How can a few antibody loops grip a surface that mixes charges, histidines and hydrophobic side chains? That was the problem posed by a GYD family protein from Burkholderia sp. RF2-non_BP3, at a site where a helix lies beside beta strands. Covering nonpolar atoms is generally favorable, but each polar group that is buried gives up water and needs a new partner.

The target sequence was: MPTFVMLTRVSPDAVKTPEKLAELEHHAVHRLQKTCGQIEWLHNFALMGRYDYLDIFTAPDLDTAFRISAGMRTLGHASVEIFPAVEWKVFKALVASLD

The starting binder was this nanobody: QVQLVESGGGSVQAGGSLRLSCAASGYTSSISTAGWFRQAPGKEREGVAALLTRDGTTYYADSVKGRFTVSLDNAKNTVYLQMNSLKPEDTALYYCAAILSAKFSLKTDNLVDYWGQGTQVTVSA

Residues are numbered sequentially along each chain, not by an antibody scheme. All structures and outcomes here were predicted by a model, and real binding may differ. Each design was made from the running best, initially the starting nanobody, and replaced it only by ranking higher.

R54->N/L111->K ranked lower than the starting nanobody. In the binder's CDR2, R54 had rested against target A22, E23 and H26, while L111 in CDR3 touched target W41. The variant could not be placed confidently, so its contacts were unknown. Asparagine may have been too short to replace arginine, or lysine too polar beside the tryptophan.

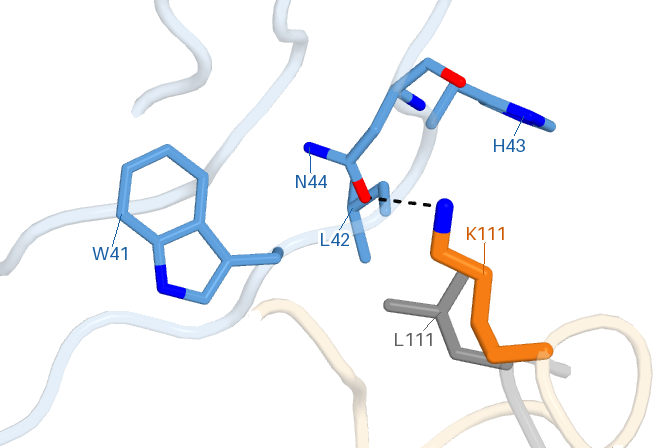
L111->K near target W41, L42, H43 and N44, with the old side chain in gray, the new one in orange and target residues in blue. Each close-up shows one of several predicted models, with close polar atoms joined by dashes; the description keeps to bonds found in a majority of the models.

L52->G/A102->V ranked far lower. Binder L52 in CDR2 had leaned on target H26, and A102 in CDR3 had fitted against target E25 and V29, its backbone hydrogen bonding to E25. No reliable arrangement emerged. Glycine removes a side chain and loosens a loop, whereas valine adds a branch close to the backbone, and either could have disturbed the fit.

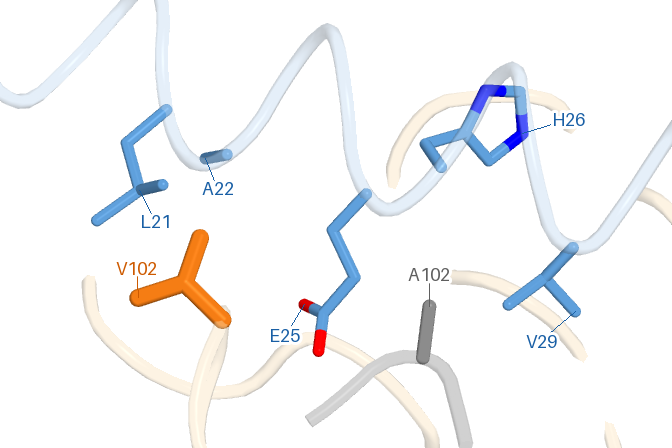
A102->V laid onto the earlier design's pose, near target E25, H26 and V29.

With K107->R/T108->N in CDR3, the design ranked lower. Arginine lay against target E40 as lysine had. Binder T108 had only grazed target L42, and asparagine was similarly peripheral to target W41 and L42. These small differences did not explain the drop.

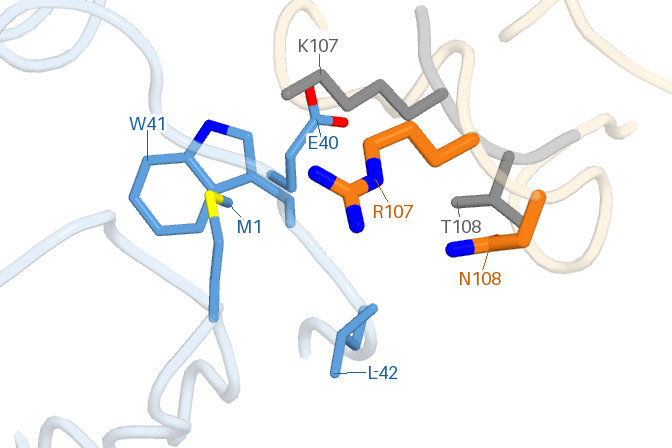
K107->R/T108->N beside target E40, W41 and L42.

The single mutation K103->V ranked far lower. This CDR3 lysine had stretched along target V29, W41 and N44 and formed a salt bridge with target D55. Lysine suits such a mixed environment because it carries its charge at the end of a hydrocarbon chain. Valine has neither the reach nor the charge, which probably explains why the model found no convincing complex.

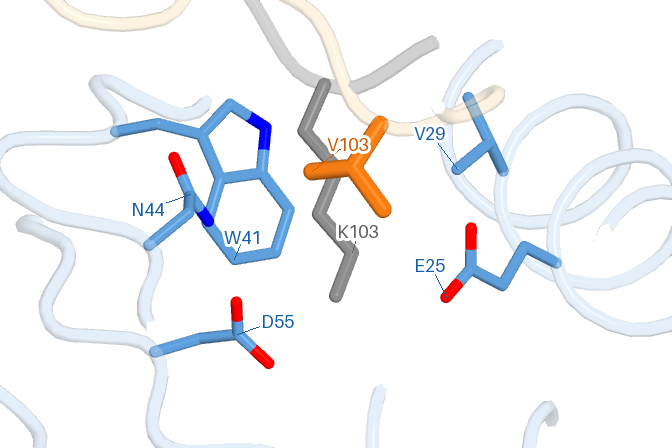
K103->V among target E25, V29, W41, N44 and D55.

T57->Y/Y59->F in CDR2 ranked higher and became the running best. The new tyrosine met target H30, as threonine had, but offered a broad ring to the histidine. Phenylalanine kept the old tyrosine's contact with target Q33 and lost the one with Q38. Binder D55 also gained a hydrogen bond to target H30. A better fit around that histidine was a plausible cause, although neither mutation could be credited alone.

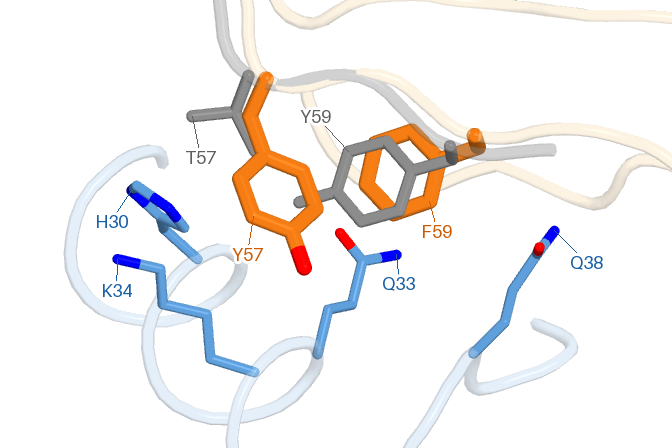
T57->Y/Y59->F alongside target H30, Q33, K34 and Q38.

On this background, L111->Y ranked far lower. The binder's leucine had sat against target W41, and with tyrosine the placement of the nanobody became uncertain. Aromatic rings often pair well with tryptophan, but this one may not have fitted with the loop as it then lay.

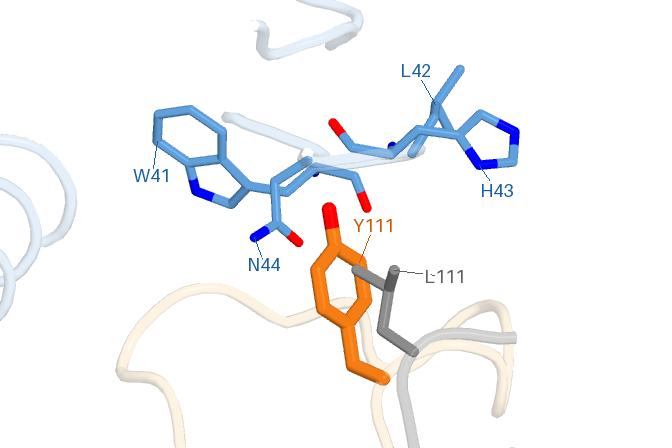
L111->Y next to target W41, L42, H43 and N44.

K103->F produced a design that ranked lower. Phenylalanine preserved contact with target V29, W41 and N44 and reached E25, while binder L52 picked up target H30. The salt bridge to target D55, however, was gone. Taken with the larger drop for valine, this suggested that a long side chain supplied part of lysine's value and the charge supplied more.

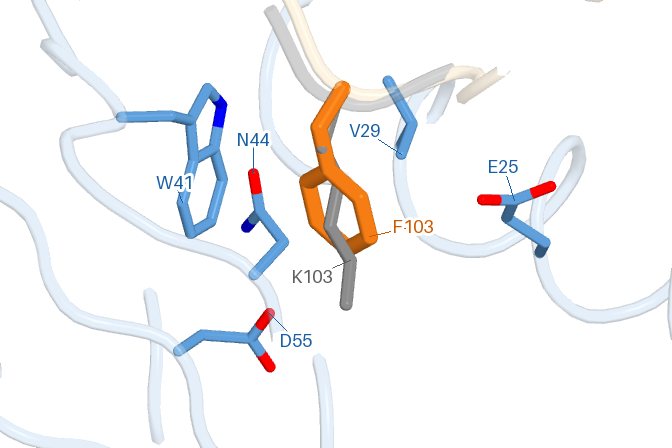
K103->F with target E25, V29, W41, N44 and D55.

D55->N/F104->L/N110->H ranked far lower. Binder D55 had hydrogen bonded to target H26 and H30. In CDR3, F104 had brushed target I39 and W41, and N110 had bonded to the backbone of target L42. Altered hydrogen bonding may have been costly, but without a trustworthy structure the three effects could not be separated.

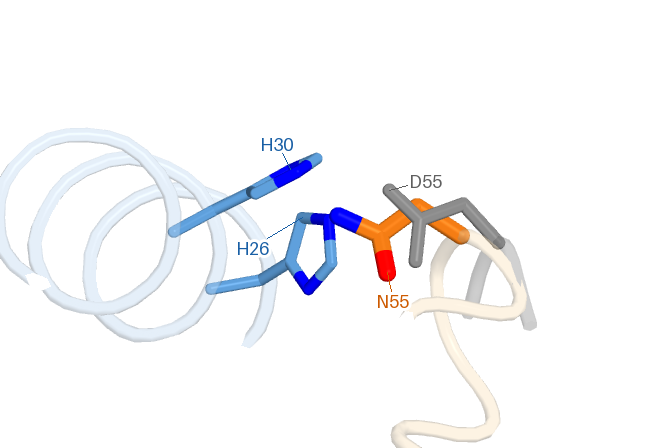
D55->N in the binder, overlaid on the earlier pose beside target H26 and H30.

The design carrying L52->Q ranked lower. Where leucine had rested on target H26, glutamine only skimmed H26 and V29. The effect spread: binder R54 lost target E23, and binder A102 lost both its packing and its backbone hydrogen bond with target E25. Leucine's nonpolar bulk apparently helped seat both loops on the helix.

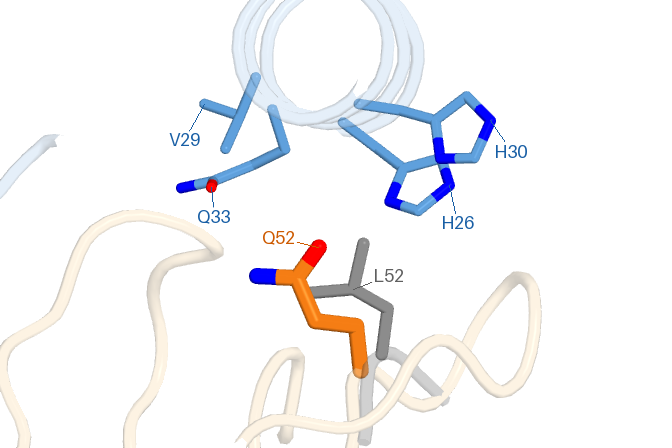
L52->Q near target H26, V29, H30 and Q33.

T33->V/Y57->T/F59->Y ranked lower as well. Binder position 33, in CDR1, made no consistent target contact with either side chain. The other mutations restored the starting CDR2, leaving Y59 on target Q33 but T57 scarcely reaching target H30, and binder L52 lost its contact with target H26. This supported the Y57 and F59 pair, though an indirect effect of valine remained possible.

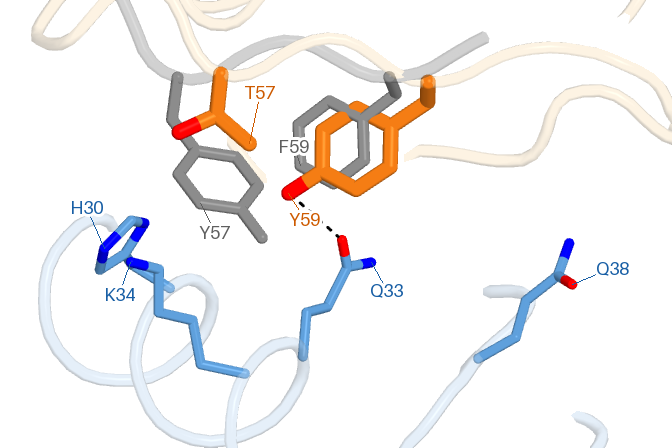
Y57->T/F59->Y beside target H30, Q33, K34 and Q38.

L52->R ranked far lower. The binder leucine that had touched target H26 became long and charged, and no dependable pose was found. As with glutamine, the result suggested that this position preferred a nonpolar side chain of moderate size in this arrangement.

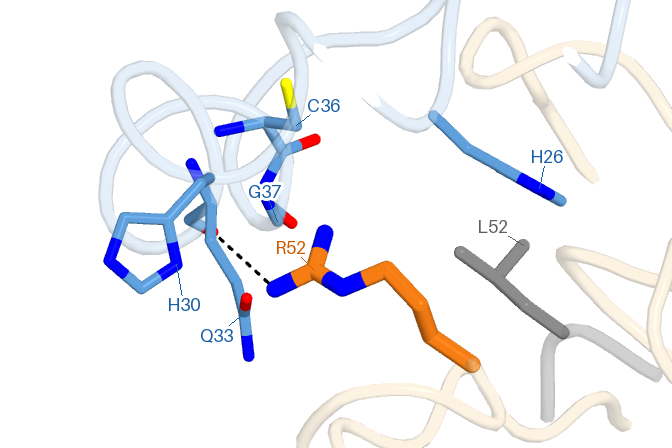
L52->R with target H26, H30 and Q33 nearby.

Combining R54->K/Y57->I gave a design that ranked lower. In the running best, binder R54 formed a salt bridge with target E19 and lay along E23 and H26, but lysine retained only H26. Isoleucine still touched target H30 in place of tyrosine, while binder D55 lost its packing against target H26. Keeping the positive charge thus did not keep arginine's contacts, and losing the aromatic ring may have added to the cost.

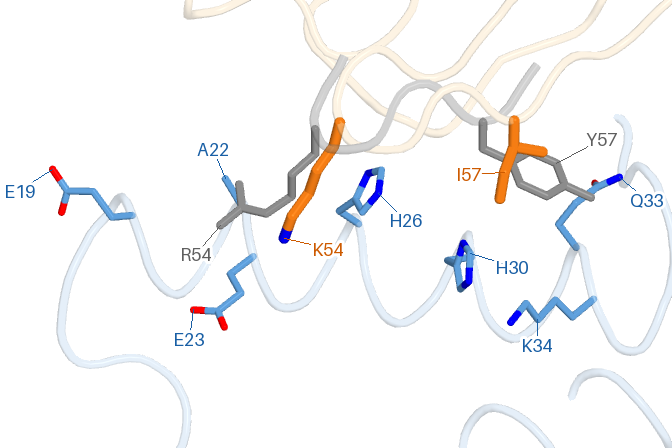
R54->K/Y57->I along target E19, E23, H26 and H30.

A102->Y/N110->Y/L111->Y ranked higher, and all three mutations were carried forward. The nanobody shifted on the target. Where alanine had met target E25 and V29, binder Y102 spanned H26, V29 and H30, with a backbone hydrogen bond to Q33. Binder Y110 exchanged asparagine's bond to the target L42 backbone for contact with H43 and hydrogen bonds to N44, including its backbone. Binder Y111 extended beyond target W41 to L42, H43 and N44, bonding to the H43 backbone.

The other loops adjusted too. Binder S32 in CDR1 gained a hydrogen bond to target H26, which binder L52 no longer contacted. Binder R54 moved from target E23 and H26 to H30, and binder D55 reached target K34. Since L111->Y alone had ranked far lower, its companions probably allowed a pose that accommodated the ring. A mutation's value can depend heavily on the sequence around it.

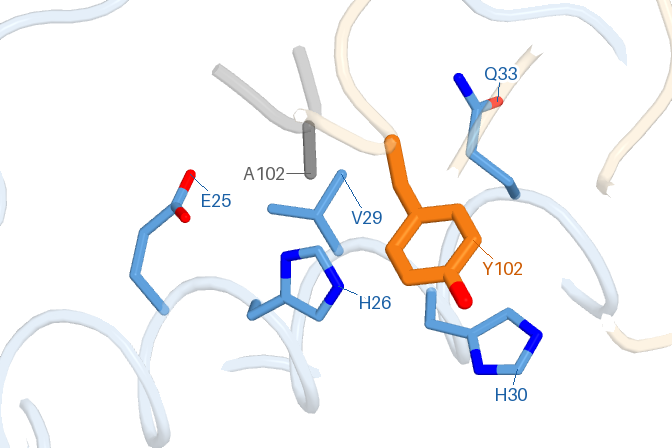
A102->Y near target E25, H26, V29, H30 and Q33.

D55->L/Y102->H/F104->Y ranked far lower than the new running best. Binder D55 had made a hydrogen bond to target H30 and a salt bridge with K34, neither available to a leucine side chain. Histidine offered less surface than binder Y102 had laid on the helix, and tyrosine added a hydroxyl to binder F104, whose backbone paired with that of target W41. The predicted complex was too uncertain to show which mattered most.

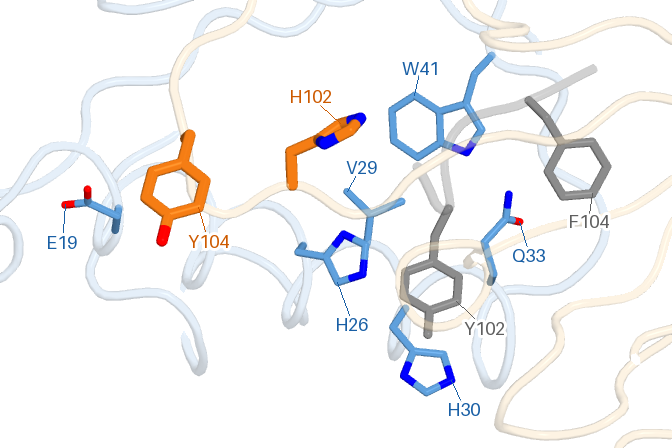
Y102->H/F104->Y laid onto the earlier pose, with target H26, V29, H30, Q33 and W41.

T108->N ranked higher and joined the running best. Threonine had simply touched target L42, whereas asparagine's amide hydrogen bonded to its backbone. Binder F59 also regained target Q33, binder Y110 met target L42, and binder Y111 bonded to target N44. Here the mutation was isolated and earned the credit. Its earlier appearance in a lower-ranking design might have reflected either the accompanying K107->R or the older pose.

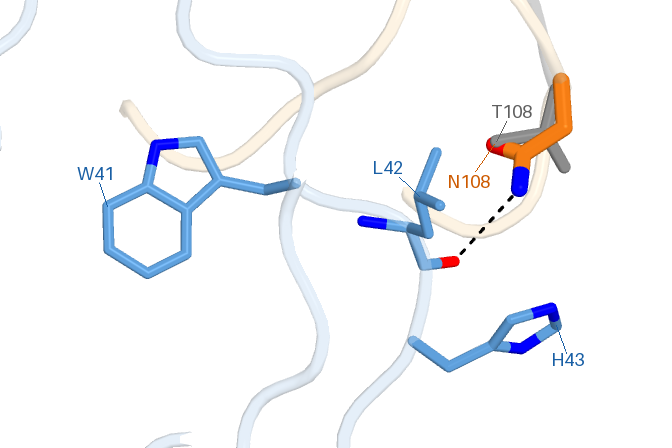
T108->N beside target W41, L42 and H43.

With F104->E, the design ranked far lower. Binder F104 had shared a backbone-to-backbone hydrogen bond with target W41, which glutamate could in principle also make, so that contact did not explain the loss of a credible pose. Perhaps the ring supported the shape of CDR3, or the added negative charge was poorly tolerated.

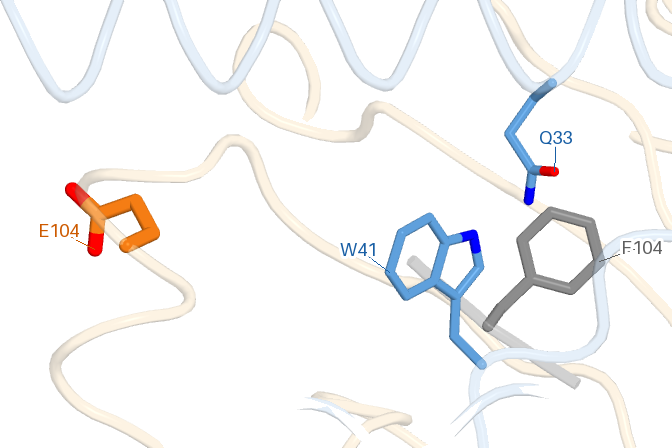
F104->E overlaid on the earlier pose near target Q33 and W41.

L100->A/Y102->D/Y110->V also ranked far lower. In CDR3, L100 had only brushed target H26, but Y102 had covered part of the helix, and Y110 had lain along target L42 and H43 while bonding to N44. The variant had no well-defined placement. Losing aromatic surface against both helix and strand was a likely cause, although no mutation was tested separately.

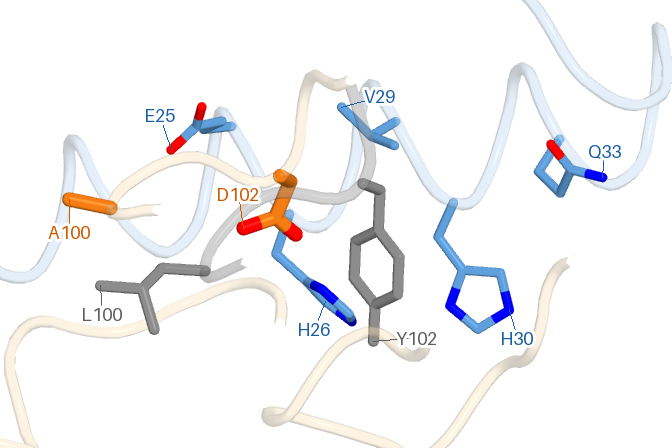
L100->A/Y102->D laid onto the earlier pose, beside target E25, H26, V29, H30 and Q33.

The pair Y57->H/Y102->L ranked far lower. Binder Y57 had rested on target K34, but histidine found no lasting partner. Leucine kept tyrosine's contacts with target H26, V29 and H30, along with the backbone bond to Q33. Elsewhere, hydrogen bonds disappeared between binder S32 and target H26 and between binder Y111 and target N44. The smaller side chains may have subtly altered how the whole nanobody sat.

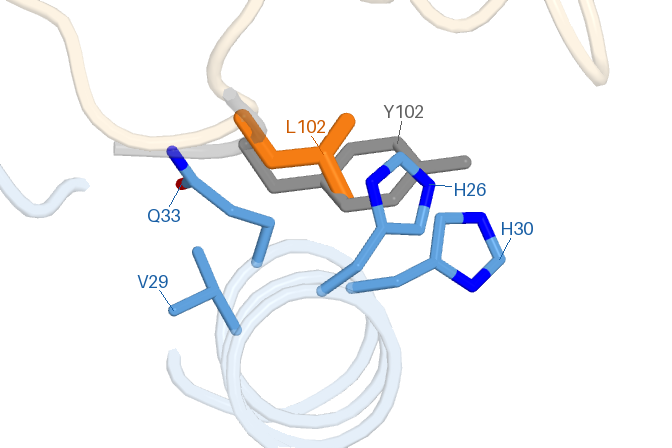
Y102->L against target H26, V29, H30 and Q33.

The overall best design carried T57->Y/Y59->F/A102->Y/T108->N/N110->Y/L111->Y. It ranked far higher than the start, and its interface was predicted with confidence.

Its sequence was: QVQLVESGGGSVQAGGSLRLSCAASGYTSSISTAGWFRQAPGKEREGVAALLTRDGYTFYADSVKGRFTVSLDNAKNTVYLQMNSLKPEDTALYYCAAILSYKFSLKNDYYVDYWGQGTQVTVSA

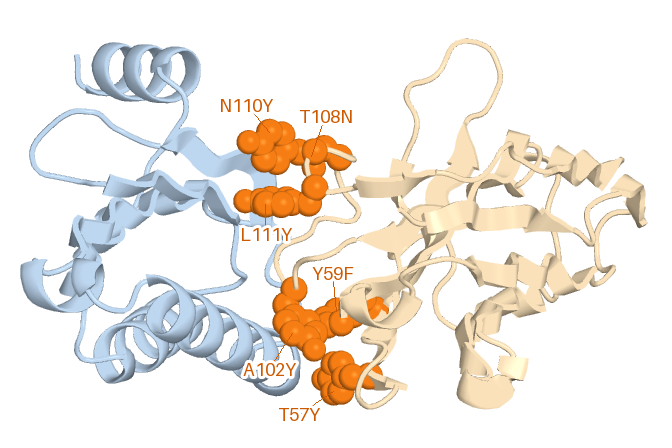
The final complex, with the target in pale blue, the binder in pale orange and side chains that differ from the start as orange spheres.

Against this target, the predictions favored aromatic coverage combined with well-placed polar partners. On the helix, that meant a tyrosine at binder 102 across target H26, V29 and H30, aromatic residues at binder 57 and 59 against target K34 and Q33, and an aspartate at binder 55 facing target H30 and K34. Binder S32 and R54 added contacts with the helix histidines. Between helix and strands, the preferred residue was a lysine at binder 103, long enough to lie on target V29 and W41 and charged to pair with target E25 and D55.

Along the strand, the predictions favored phenylalanine at binder 104 with its backbone bonded to target W41, while binder S105, L106 and K107 gathered around target E40. Asparagine at binder 108 met the target L42 backbone, and tyrosines at binder 110 and 111, introduced together with Y102, covered target W41 through N44. The predictions disfavored replacing binder K103 with a nonpolar residue, placing an acid at 104, combinations that shrank the rings at 57 or 102, and, in the earlier pose, polar residues at 52 or a tyrosine at 111 without its companions.